Interviewer: The target is the reactive intermediate/imine deaminase from Actinomycetota: MVCHMTIIHSSPSASAALEQFDIKNSTAIQVGDLYFFSGMTAIDLETFEVTGGDLATQARVALENFGLMLEDMGLSLDHVIKVNTQLTDVSEFATWNEVFLDVFEAPYPCRTTVGAPLVVGDIEVEIIAATTPRR

The starting minibinder is: SNNYSGYVVSLFTLLAIIGLITELMAIAEERGNKKALKELEELKQAFKSGSMSPVEILERLQEIERRLNQ

The predicted pose of the binder on its target:
Amino acid sequence: MVCHMTIIHSSPSASAALEQFDIKNSTAIQVGDLYFFSGMTAIDLETFEVTGGDLATQARVALENFGLMLEDMGLSLDHVIKVNTQLTDVSEFATWNEVFLDVFEAPYPCRTTVGAPLVVGDIEVEIIAATTPRR
Amino acid sequence: SNNYSGYVVSLFTLLAIIGLITELMAIAEERGNKKALKELEELKQAFKSGSMSPVEILERLQEIERRLNQ
């Protein structure tokens, strides 16, 4: 069976910026009912300026960015089924967990959170979404 | 040994660095600061070629930013 695949391209401004630096990627790829997203940080999607502040602020911005991208596809955070997260400081897991529980509703996405050094920011989030919402 | 060893680099991390380079070049050009423009062009090429780590590039960009704000 051949799965239908749709490339979700970066915005025109992001694509132009990446091309100048010979960087290739997709913002997301849809394969059948699943959407796979590039990792997200606390960045302004138009200016690429990194949001400072505490971990909770950065986490909310990263999730809000995914919400905006999902909305453009006719989806919402209710369609997110997996959340992969990288923290520069795993001792802040409780703070991340509070944001996660505030942003998502039951039944919650499955999740993995690891510690890793990041070039930019203190949190990076990657999601998988599906055309059928969790709720 | 490896410039990228242990660091996570995603699309939006790269966009953040690109955005900063672009912003500083615009500021340097507006102010006629040819020295800063040359340094920024060199950093742009180092980033494209992978000859300098993203962490070091960011440190250099922040240094240039401080000088442009004086």

Designer: Every structure and outcome here is a computed prediction, untested by experiment.

Interviewer: True or false: S10→V with F12→K in the binder strengthens binding.

Designer: False; predicted binding weakens. Originally, S10 hydrogen-bonds to target E124, and F12 rests against target M40, I43 and L45. The variant has no reliable pose, but losing the hydroxyl or putting a charge in that greasy patch could each hurt.

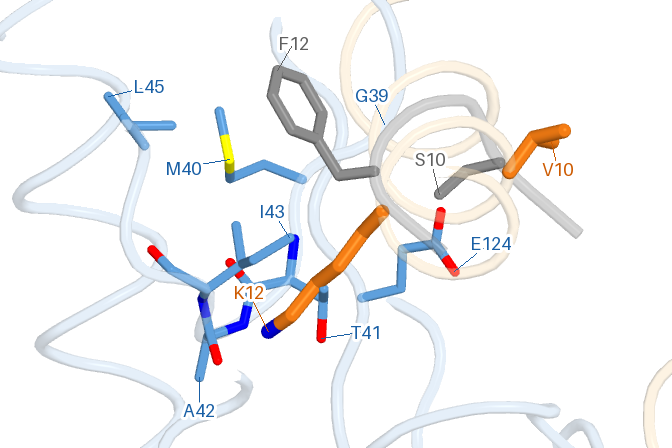
S10→V and F12→K laid onto the earlier pose near target M40, I43 and E124, with old side chains gray, new ones orange and target residues blue. The close-ups each come from a single predicted structure, whose polar contacts are dashed; the text follows the consensus of the predictions, so the two can differ.

Interviewer: Say whether L15→F raises binding.

Designer: It doesn't; it lowers predicted binding. Leucine fits against target A14, L18 and F48. A rigid ring may be too bulky there, though its placement is uncertain.

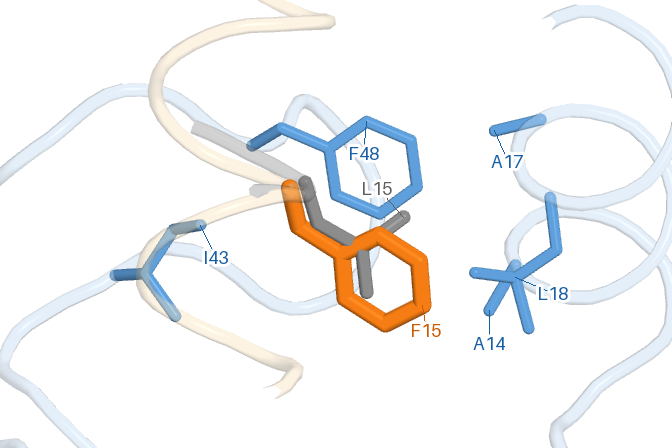
L15→F beside target A14, L18 and F48.

Interviewer: Would you expect L11→H with L14→F to loosen the binder's hold?

Designer: No, the modelled hold is about the same. Histidine keeps leucine's contacts with target L18, N25 and S38 and adds hydrogen bonds to target S10, N25 and T27. Binder position 14 still touches target I23. The new bonds may only repay the cost of shedding water. The start remains the best design so far.

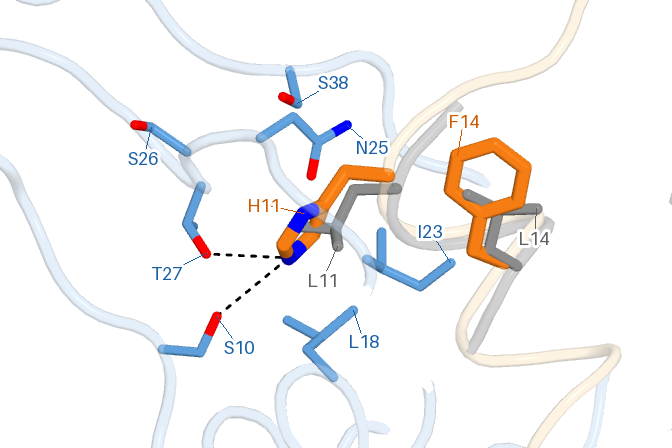
L11→H and L14→F near target I23, N25, T27 and S38.

Interviewer: How does the design with Y7→W and P54→A compare with the start?

Designer: It falls short in predicted affinity. Y7 lies along target P117, L118 and V119, and P54 also meets V119. With no dependable new pose, I can't separate the larger ring's effect from the loss of proline.

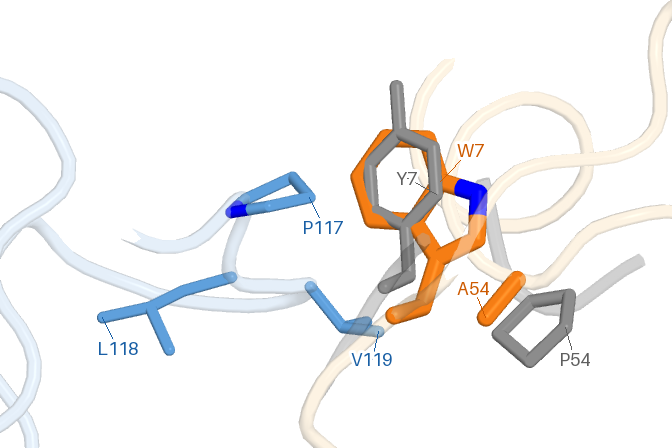
Y7→W and P54→A beside target P117, L118 and V119.

Interviewer: True or false: S10→H improves binding.

Designer: False; computed binding gets weaker, and the binder's position becomes uncertain. Serine sits against target G39 while bonding to target E124, so this spot probably suits a small polar side chain.

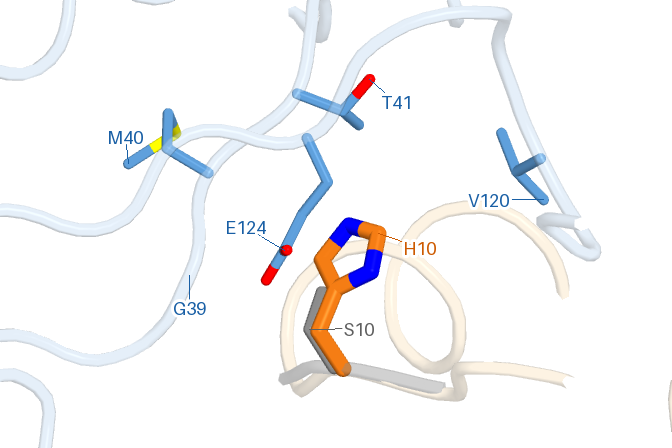
S10→H near target G39 and E124.

Interviewer: Does L15→M raise binding?

Designer: No, predicted binding drops, with no clear pose. Methionine is hydrophobic too, so the target's A14, L18 and F48 may prefer leucine's compact, branched shape to either a flexible chain or a ring.

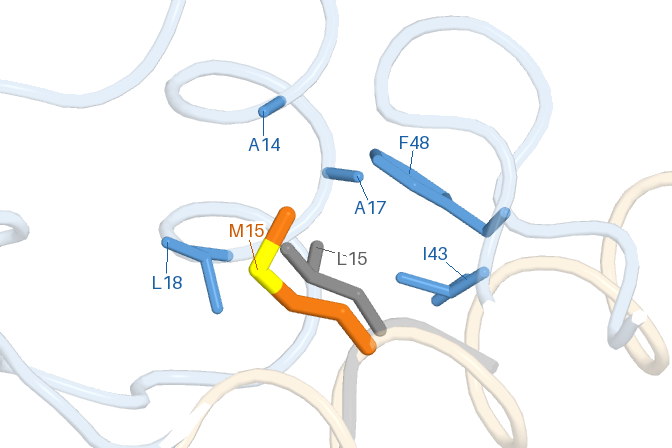
L15→M beside target A14, L18 and F48.

Interviewer: Would F12→H with T13→Y loosen the hold?

Designer: Yes, it loosens in the prediction. Histidine brings polarity to the target's M40, I43 and L45 patch, while tyrosine adds bulk where threonine meets target V119 and V120. Either could be responsible, as the new contacts are unreliable.

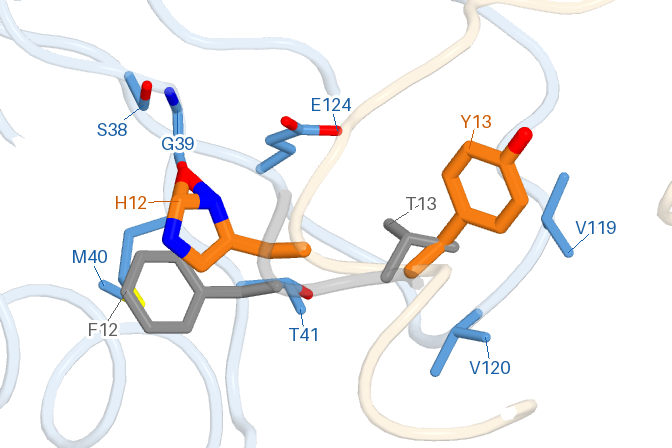
F12→H and T13→Y near target M40, V119 and V120.

Interviewer: How does E23→R compare with the best design so far?

Designer: It outperforms it in predicted affinity and is carried forward. Glutamate has no steady target contact, whereas arginine hydrogen-bonds to the backbone of target T47 and lies against target E49. A positive charge plausibly suits that acidic neighbour better.

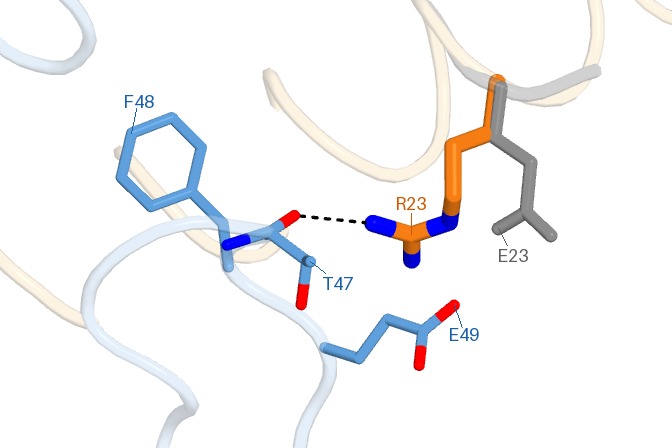
E23→R beside target T47, F48 and E49.

Interviewer: True or false: adding A16→K and K48→W strengthens binding.

Designer: False; predicted binding is far weaker, with no trustworthy pose. A16 sits against target V120, where a long, charged chain may not fit. K48 touches target F21 and bonds to the backbone of target Q20, which tryptophan might disturb. Neither replacement can be blamed alone.

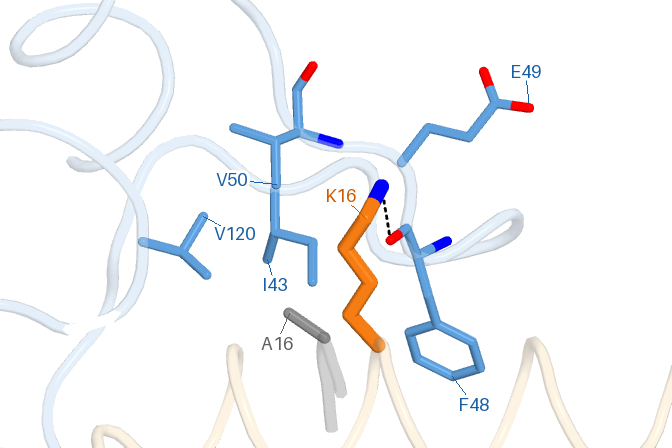
A16→K near target I43, V50 and V120.

Interviewer: Say whether Y7→W with R23→N raises binding.

Designer: It doesn't; computed binding falls. The pose is unsettled, but asparagine lacks arginine's reach and charge for target T47 and E49. Tryptophan may also fit poorly along target P117 to V119, though again it isn't isolated.

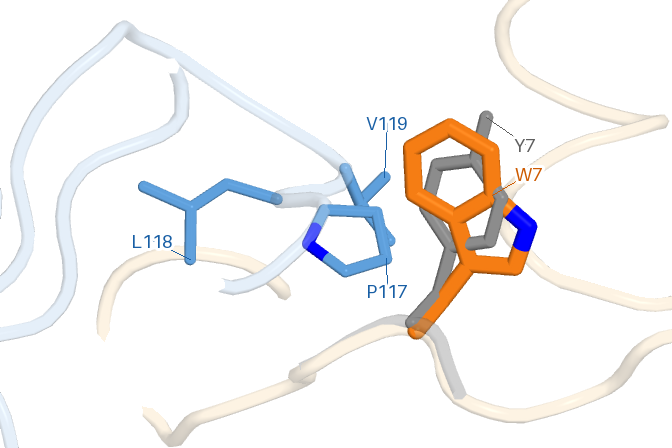
Y7→W beside target P117, L118 and V119.

Interviewer: Would you expect I18→A to loosen the hold?

Designer: No, it tightens the predicted hold, so A18 stays alongside R23. Isoleucine touches target A17, L18 and F21; alanine keeps only F21. Elsewhere, binder L11 gains target T27 and binder K48 gains target D22, while other contacts disappear. Less bulk may let the helix settle differently, but the contacts don't clearly explain the gain.

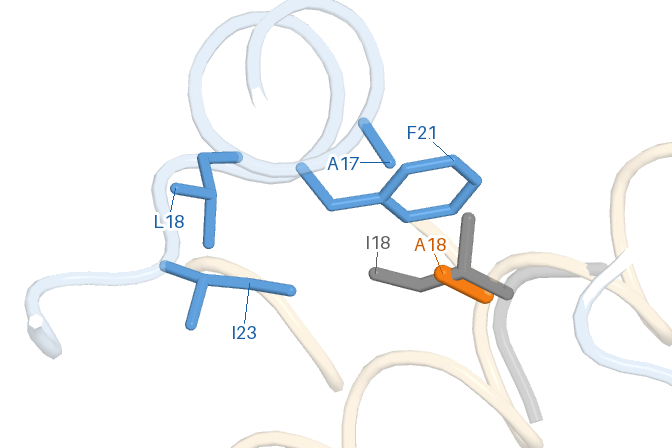
I18→A near target A17, L18 and F21.

Interviewer: How does V55→A with L58→Y compare with the best design so far?

Designer: It comes out ahead in modelled affinity, and both replacements are kept. Binder position 55 now only grazes target V119, while tyrosine retains leucine's contact with V119 and extends to target V120. The smaller residue may make room for the ring to cover these valines.

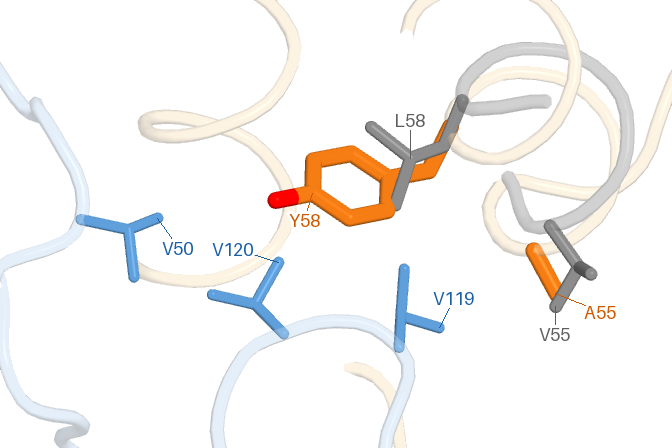
V55→A and L58→Y beside target V119 and V120.

Interviewer: True or false: L11→Q strengthens binding.

Designer: False; it is predicted to weaken. Leucine touches target N25 and T27; glutamine hydrogen-bonds to both and also reaches target L18. Those contacts don't explain the loss. As with histidine, burying a polar group may cost as much as its bonds return, or more.

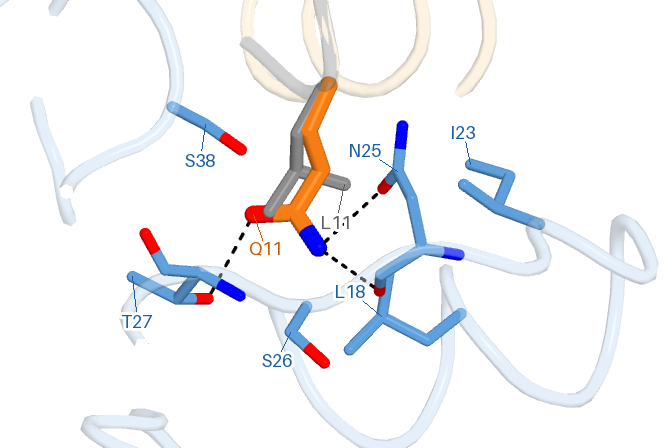
L11→Q near target L18, N25 and T27.

Interviewer: Does I21→Y with K48→Y raise binding?

Designer: No, it sharply lowers predicted binding. Both positions still touch target F21. Y21 adds contact with target Q20, while Y48 bonds to that residue's backbone and meets target D22. The drop isn't evident from these contacts, though the rings may crowd this site.

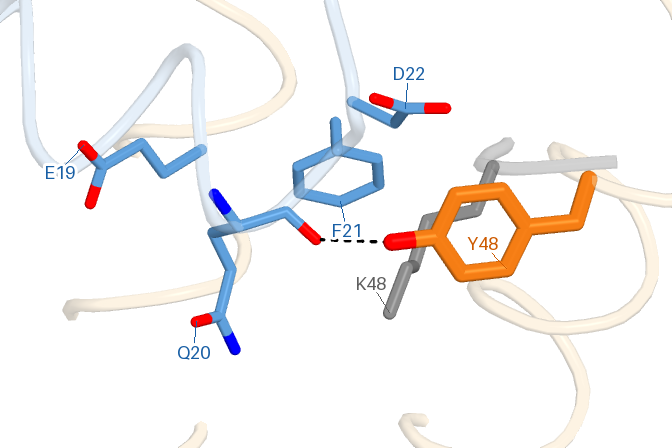
K48→Y beside target Q20, F21 and D22.

Interviewer: Would F12→Y with S53→H loosen the hold?

Designer: No, the computed hold tightens, and both are carried forward. Tyrosine keeps phenylalanine's contacts with target M40, I43 and L45 but loses target T27 and M69. Binder position 53 has no lasting target contact before or after, so the source of the gain is unclear.

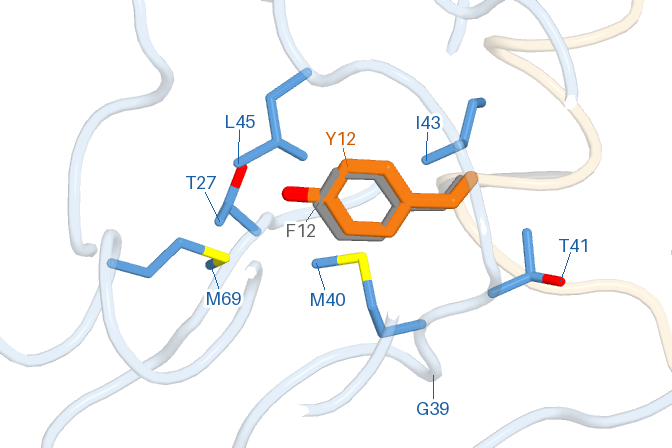
F12→Y near target M40, I43 and L45.

Interviewer: How does L15→Y with P54→W compare with the best design so far?

Designer: It falls far short in predicted affinity. Leucine touches target F48, tyrosine adds target L18 and I23, and tryptophan rests on target V119, which proline only brushes. However, binder S10 loses its bond to the backbone of target G39, binder L11 loses target T27, and binder A16 loses target V120. The added bulk may shift the binder out of place.

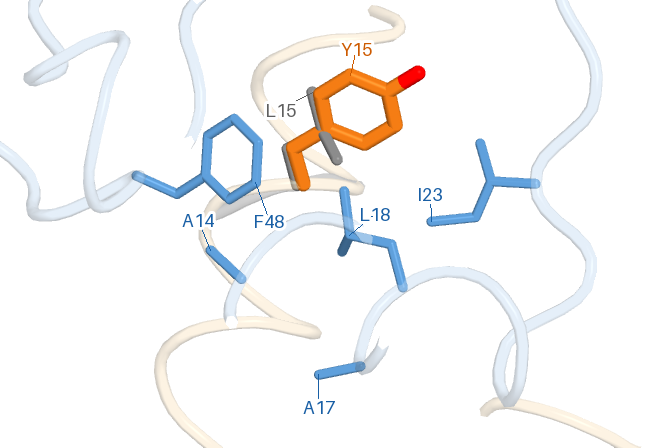
L15→Y beside target L18, I23 and F48.

Interviewer: Which design is best overall?

Designer: The one combining F12→Y, I18→A, E23→R, S53→H, V55→A and L58→Y. It is predicted to bind far better than the start, with a confidently modelled interface.

Its sequence is: SNNYSGYVVSLYTLLAIAGLITRLMAIAEERGNKKALKELEELKQAFKSGSMHPAEIYERLQEIERRLNQ

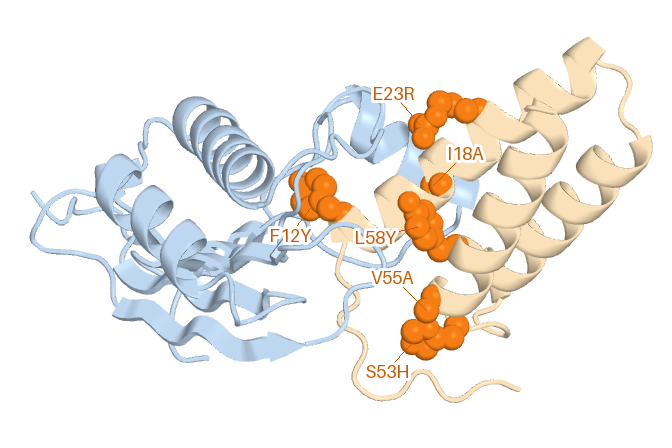
The final complex, with the target pale blue, the binder pale orange and side chains that differ from the start as orange spheres.

Interviewer: What does this target want from a binder?

Designer: The predictions favor hydrophobic cover for the target's P117 to V120 loop, supplied by binder Y7, V8, T13, A16 and Y58, with Y58 paired with a small residue at 55. V8 also makes a backbone hydrogen bond to target P117.

On the binder, they favor serine at 10 for target G39 and E124, leucine at 11 for target N25 and T27, and tyrosine or phenylalanine at 12 for target M40, I43 and L45. Leucine at 15 suits target F48, and arginine at 23 suits target T47 and E49. Target F21 is best met by a small alanine at 18, accompanied by binder I21, K44, F47 and K48.

They argue against larger residues at binder position 10, glutamine at 11, and rings or methionine at 15. Lysine at 12 or 16 and large aromatics at 13, 21, 48 or 54 also look unfavorable, as does tryptophan at 7, though only from paired replacements. Extra contacts and hydrogen bonds alone don't ensure better predicted binding.